# Mutating an antibody Fv against the protease Prp

The target was the bacterial ribosomal processing cysteine protease Prp.

Target sequence: MTRVVYKKNHGHYFECTGHSNYDQNGKDLVCAAVSTLCCTLANSLMEKGIEPIAYEDGAVVIRTSEEDLETSTIFHTVMIGFDCLAEQYGDYIEIF

Starting Fv, numbered sequentially along each chain: VH: QVQLVQSGAELKKPGSSVKVSCKASGYTPSVRSINWVKQAPGQGLEWIGRIWTRFGYTHYNQDFKDKATLTVDKSTNTAYMELSSLRSEDTAVYYCARVRNNGFDDWGQGTLVTVSS VL: DIQMTQSPSTLSASVGDRVTITCKASENIGIPLSWYQQKPGKAPKLLIYGASTLQTGVPSRFSGSGSGTDFTLTISSLQPDDFATYYCGQATKLPATFGQGTKVEVK

All structures and binding outcomes here were predicted by computation, and none was measured in an assay.

## VH F55S, R100S and N102V

VH Phe55 lay against Prp His76 and Ile80. In CDR-H3, Arg100 hydrogen-bonded to the Prp Gly90 backbone and formed a salt bridge with Glu94, while VH Asn102 bonded to the backbone of Prp Glu87 and Gln88. With all three replaced, the modelled interaction got much weaker than in the starting design. No reliable pose emerged, so the loss could not be traced to particular contacts.

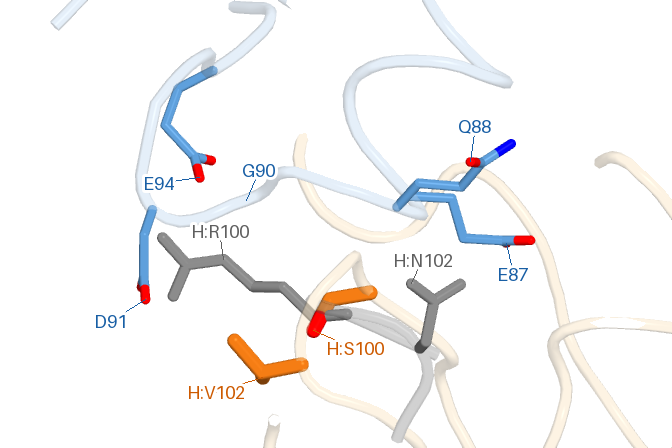
VH R100S and N102V laid onto the earlier pose near Prp Glu87, Gln88, Gly90 and Glu94, with old side chains gray, new ones orange and target residues blue. The close-ups each come from a single predicted structure, whose polar contacts are dashed; only those that persist from model to model count as bonds in the text.

## VH P29W and N101Y

VH Pro29 rested on Prp strand residues Glu94 and Phe96. VH Asn101 hydrogen-bonded to Prp Glu87, backbone to backbone, and to loop residues Gly90 and Asp91. The variant came out far behind the start in the prediction. Its placement was uncertain, but aromatic rings may have been too bulky at one or both sites.

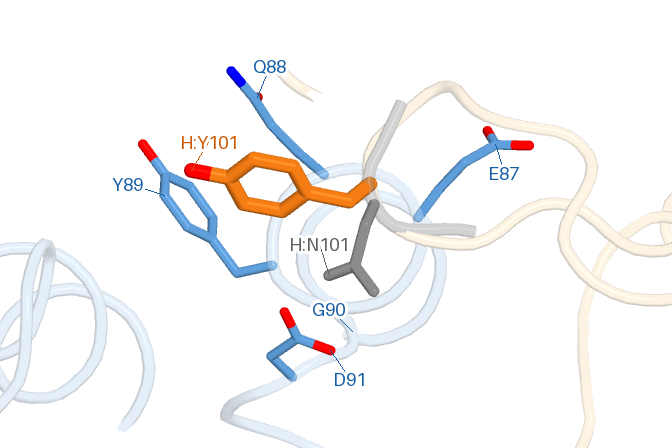
VH N101Y beside Prp Glu87 through Asp91.

## VH P29L, R100P and N101K

These mutations replaced VH Pro29, against the Prp strand, and both CDR-H3 residues that bonded to Prp Gly90. Predicted binding fell far below that of the start, with no dependable pose. Proline might have distorted CDR-H3, although its effect was not isolated.

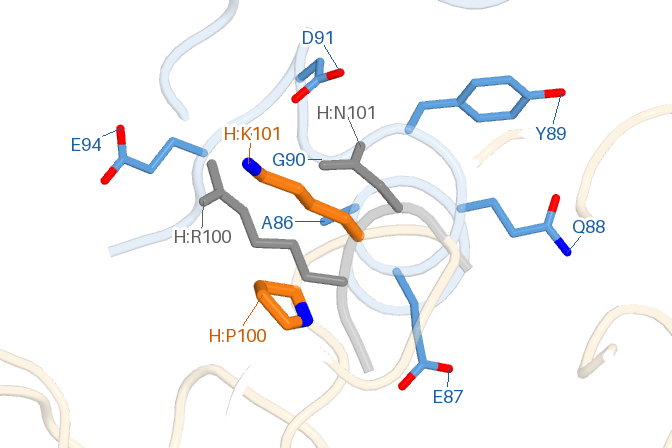
VH R100P and N101K near Prp Glu87, Gly90, Asp91 and Glu94.

## VH R100M and N101L

Hydrophobic side chains replaced the VH pair that made polar contacts with Prp Gly90, Asp91 and Glu94. Against the start, the modelled interaction weakened sharply. The complex was too uncertain to interpret, but neither new side chain could supply those bonds, which was a plausible cause.

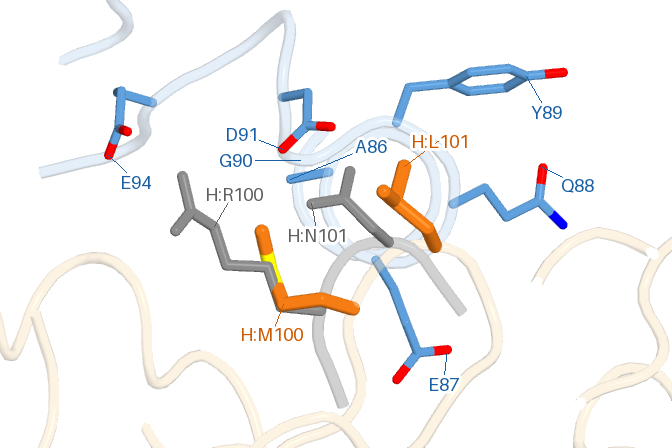
VH R100M and N101L with Prp Gly90, Asp91 and Glu94.

## VH N101S and N102D, VL Y49L

The two VH asparagines had bonded along Prp Glu87, Gln88, Gly90 and Asp91, and the framework residue VL Tyr49 also hydrogen-bonded to Asp91. The prediction put this variant far behind the start and gave no trustworthy pose. Losing the tyrosine hydroxyl or adding negative charge near an acidic surface could have contributed.

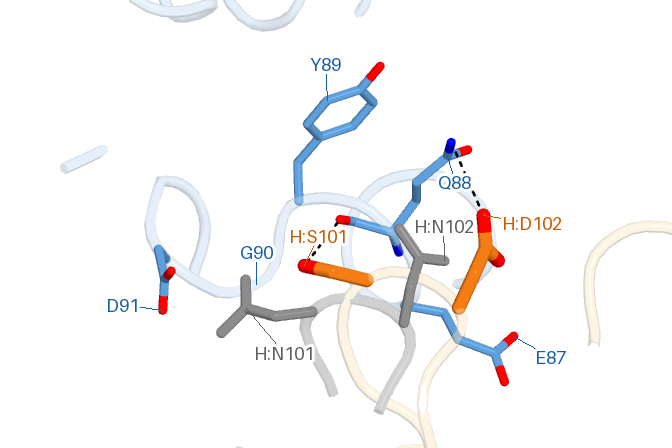
VH N101S and N102D alongside Prp Glu87 through Asp91.

## VH T28G, F55Y and R100E

VH Thr28 touched Prp Phe96, VH Phe55 touched Prp His76 and Ile80, and VH Arg100 paired with Prp Glu94. The modelled interaction became far weaker, leaving the start as the running best. Without a settled pose, repulsion between VH Glu100 and Prp Glu94 was only a possible explanation.

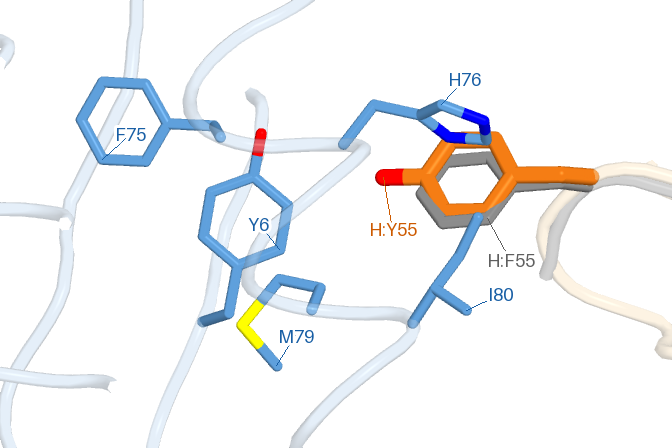
VH F55Y near Prp His76, Met79 and Ile80.

## VH R32I and F55H

Arg32 in CDR-H1 lay against Prp Asp83 without forming a salt bridge, and Phe55 in CDR-H2 contacted Prp His76 and Ile80. This variant came out ahead in the prediction and became the running best.

VH Ile32 touched both Asp83 and Ala86 on the Prp helix. VH His55 kept the old ring's contacts and added a hydrogen bond to Prp His76. Elsewhere, VH Arg100 gained a salt bridge to Prp Asp91, and VH Trp52 lost contact with Prp Glu87. Closer nonpolar packing, the new polar bonds, or both may have helped.

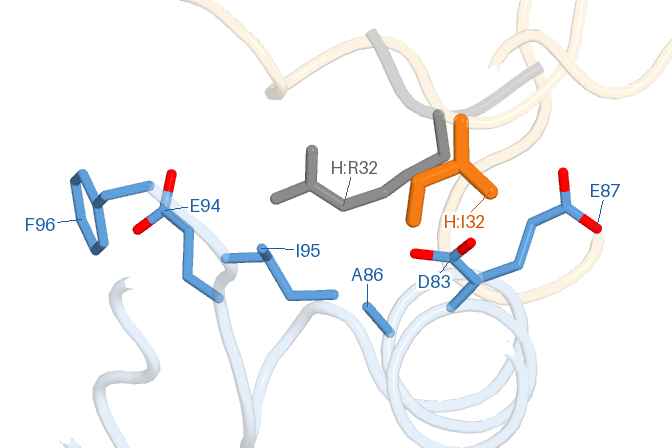
VH R32I with Prp Asp83, Ala86, Glu87 and Ile95.

## VH P29D, H55L and N101S

In the running best, VH Pro29 touched Prp Phe96, VH His55 bonded to Prp His76, and VH Asn101 engaged Prp Glu87, Gly90 and Asp91. Mutating them weakened the modelled interaction.

VH Asp29 sat near the like-charged Prp Glu94, and VH Leu55 packed without hydrogen bonding. VH Ser101 still bonded to Prp Glu87 and Gly90 but not to Asp91, which also lost its salt bridge with VH Arg100. Repulsion and missing polar contacts probably shared the blame.

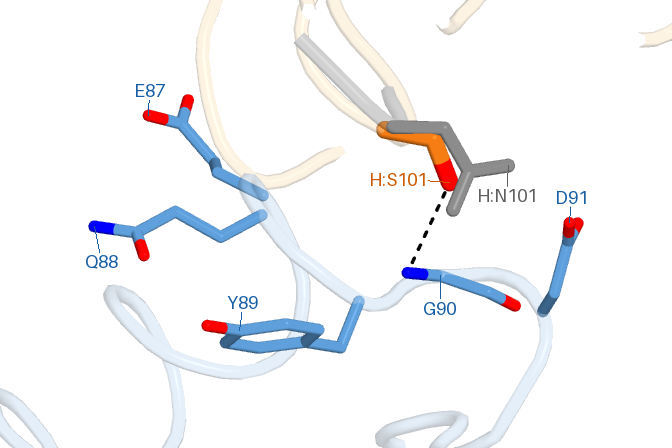
VH N101S beside Prp Glu87, Gly90 and Asp91.

## VH W52R and V99I

VH Trp52 rested on Prp Cys84, and VH Val99 on Prp Glu87. The modelled interaction got stronger, and both mutations joined R32I and F55H in the running best.

VH Arg52 formed a salt bridge with Prp Glu87, which VH Ile99 only grazed. VH Tyr57 gained packing and a hydrogen bond with Prp His76, while VH His55 lost Prp Ile80. Charge pairing with the acidic helix seemed a likely benefit, though neither mutation was tried alone.

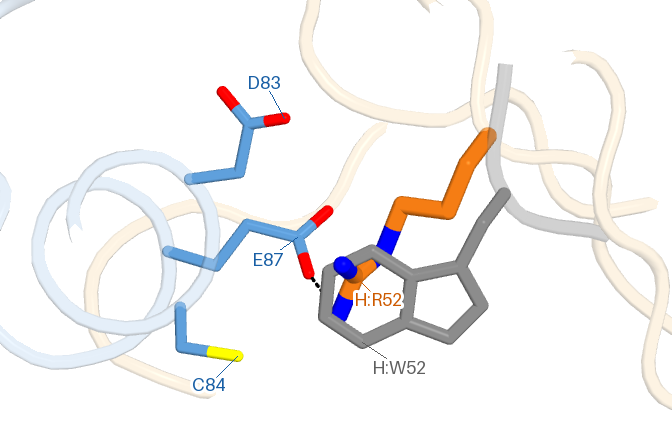
VH W52R near Prp Asp83, Cys84 and Glu87.

## VH T28V and VL Y49R

VH Thr28 contacted Prp Phe96, while VL Tyr49 lay against Prp Asp91 and hydrogen-bonded to it. In the prediction, the variant finished far behind the running best.

VL Arg49 made a salt bridge with Prp Asp91, but VH Arg100 lost its own, suggesting competition. VH Val28 had no lasting contact. Although VH Tyr27 now touched Prp Glu94 and Phe96, VH Pro29 left Glu94, and VH Ser30 lost its backbone bond to Prp Ile95. This shift in CDR-H1 contacts may also have been costly.

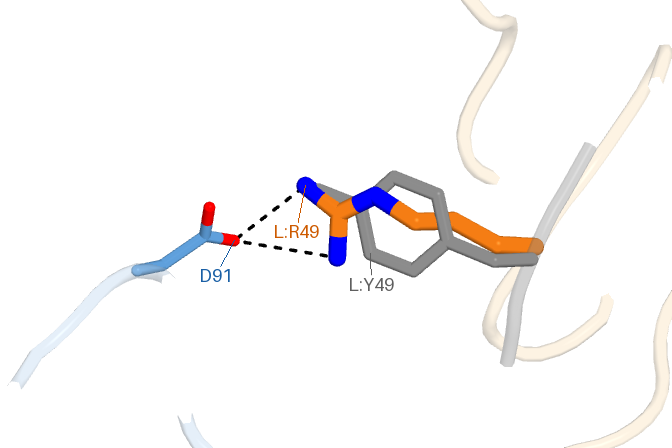
VL Y49R with Prp Asp91.

## VH P29A and Y57A, VL K93L

VH Pro29 touched Prp Glu94 and Phe96, VH Tyr57 bonded to Prp His76, and VL Lys93 in CDR-L3 had no consistent partner on Prp. The prediction placed this variant ahead, so all three mutations entered the running best.

VH Ala29 kept the strand contacts, whereas neither VH Ala57 nor VL Leu93 steadily touched Prp. The contacts did not explain the gain.

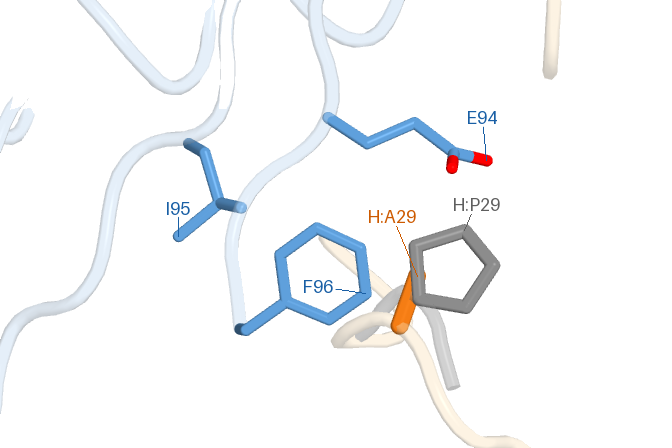
VH P29A beside Prp Glu94, Ile95 and Phe96.

## VH S33H and R100L

VH Ser33 hydrogen-bonded to Prp Glu87. VH Arg100 bonded to Prp Gly90 and paired with Asp91 and Glu94. The modelled interaction was weaker than in the running best.

VH His33 kept the hydrogen bond, but VH Leu100 merely leaned on Prp Gly90. VH Arg52 switched from Prp Glu87 to Asp83, and CDR-H1 lost packing against Prp Ala86 and Phe96. Both the missing charge and rearrangement around the larger histidine could have mattered.

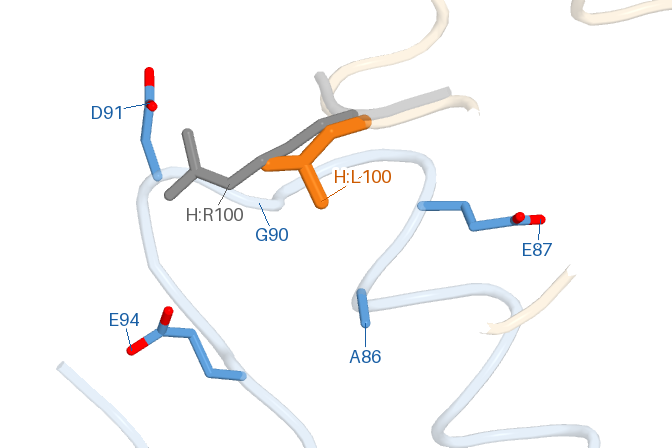
VH R100L near Prp Gly90, Asp91 and Glu94.

## VH R100S and VL Y49D

VH Arg100 and VL Tyr49 both engaged Prp Asp91, with the arginine also reaching Gly90 and Glu94. Predicted binding dropped far below the running best. No clear pose resulted, but removing a positive charge and adding a negative one likely suited this acidic patch poorly.

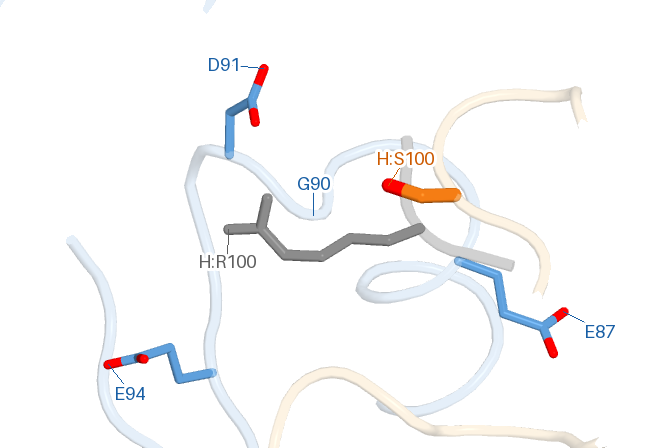
VH R100S with Prp Glu87, Gly90, Asp91 and Glu94.

## VH S30R, I32V and R100L

VH Ser30 bonded to the Prp Ile95 backbone, and VH Ile32 nestled against Prp Asp83, Ala86, Glu87 and Ile95. VH Arg100 paired with Prp Asp91 and Glu94. The variant trailed the running best by a wide margin in the prediction.

VH Arg30 took over bonds to Prp Gly90 and Asp91 that VH Leu100 could not make, but gave up Ile95. The shorter VH Val32 lost Prp Ala86 and Ile95. Moving the arginine apparently could not make up for these losses.

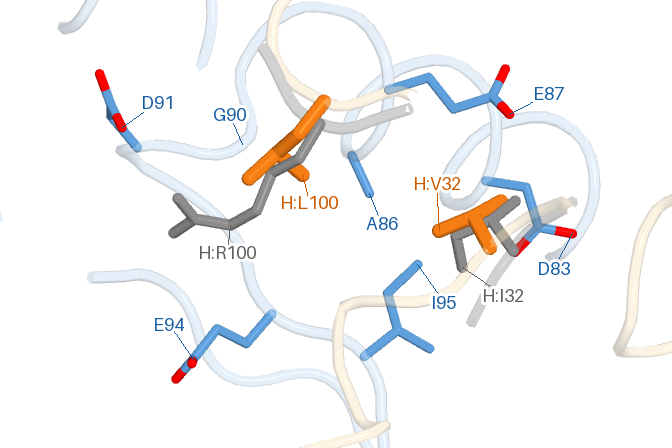
VH I32V and R100L among Prp Asp83, Ala86, Gly90, Asp91, Glu94 and Ile95.

## VH R54L, N101M and N102R

VH Arg54 lay on Prp Met79 and formed a salt bridge with Asp83, while the VH asparagines contacted Prp Glu87, Gln88, Gly90 and Asp91. A much weaker modelled interaction left the running best unchanged. The pose was unreliable, so the loss of polar contacts remained a tentative explanation.

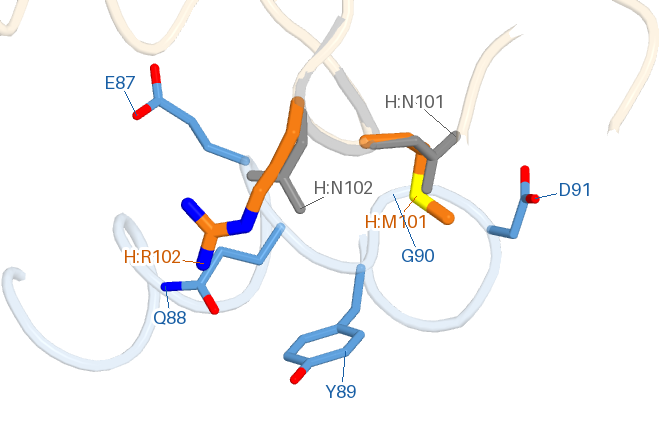
VH N101M and N102R laid onto the earlier pose beside Prp Glu87 through Asp91.

## The final design and what Prp favored

The overall best carried VH P29A, R32I, W52R, F55H, Y57A and V99I, with VL K93L. It came out far ahead of the start in the prediction, with a confidently modelled interface.

Final sequences: VH: QVQLVQSGAELKKPGSSVKVSCKASGYTASVISINWVKQAPGQGLEWIGRIRTRHGATHYNQDFKDKATLTVDKSTNTAYMELSSLRSEDTAVYYCARIRNNGFDDWGQGTLVTVSS VL: DIQMTQSPSTLSASVGDRVTITCKASENIGIPLSWYQQKPGKAPKLLIYGASTLQTGVPSRFSGSGSGTDFTLTISSLQPDDFATYYCGQATLLPATFGQGTKVEVK

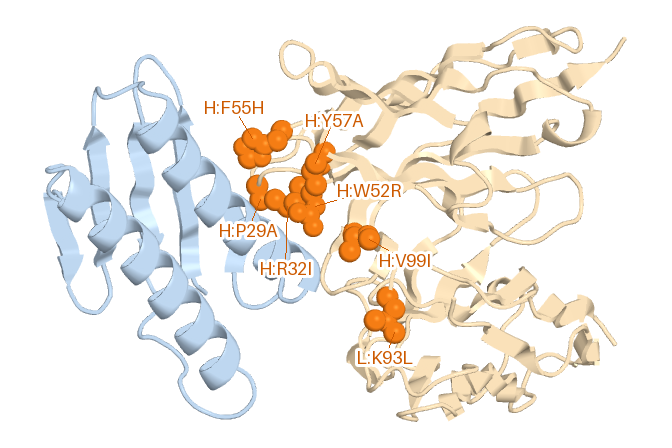
The whole final complex, with Prp pale blue, the Fv pale orange and side chains differing from the start as orange spheres.

The predictions favored positive charge and hydrogen bonding against an acidic face of Prp. VH Arg100, Asn101 and Asn102, with VL Tyr49, covered Prp Glu87, Gln88, Gly90, Asp91 and Glu94. Every variant that altered any of those Fv residues fell behind, although none was mutated alone.

Along the Prp helix, the favored design used arginines at VH 52 and 54 for Prp Glu87 and Asp83, and hydrogen-bonding side chains at VH 33 and 55 for Prp Glu87 and His76. Nonpolar VH Ile32 spanned helix and strand, while the small VH Ala29 and Ser30 supplied packing and backbone bonds along the strand.

The predictions argued against acidic residues near Prp Asp91 and Glu94, hydrophobic replacements for the polar CDR-H3 residues, and new salt bridges gained at the expense of existing bonds.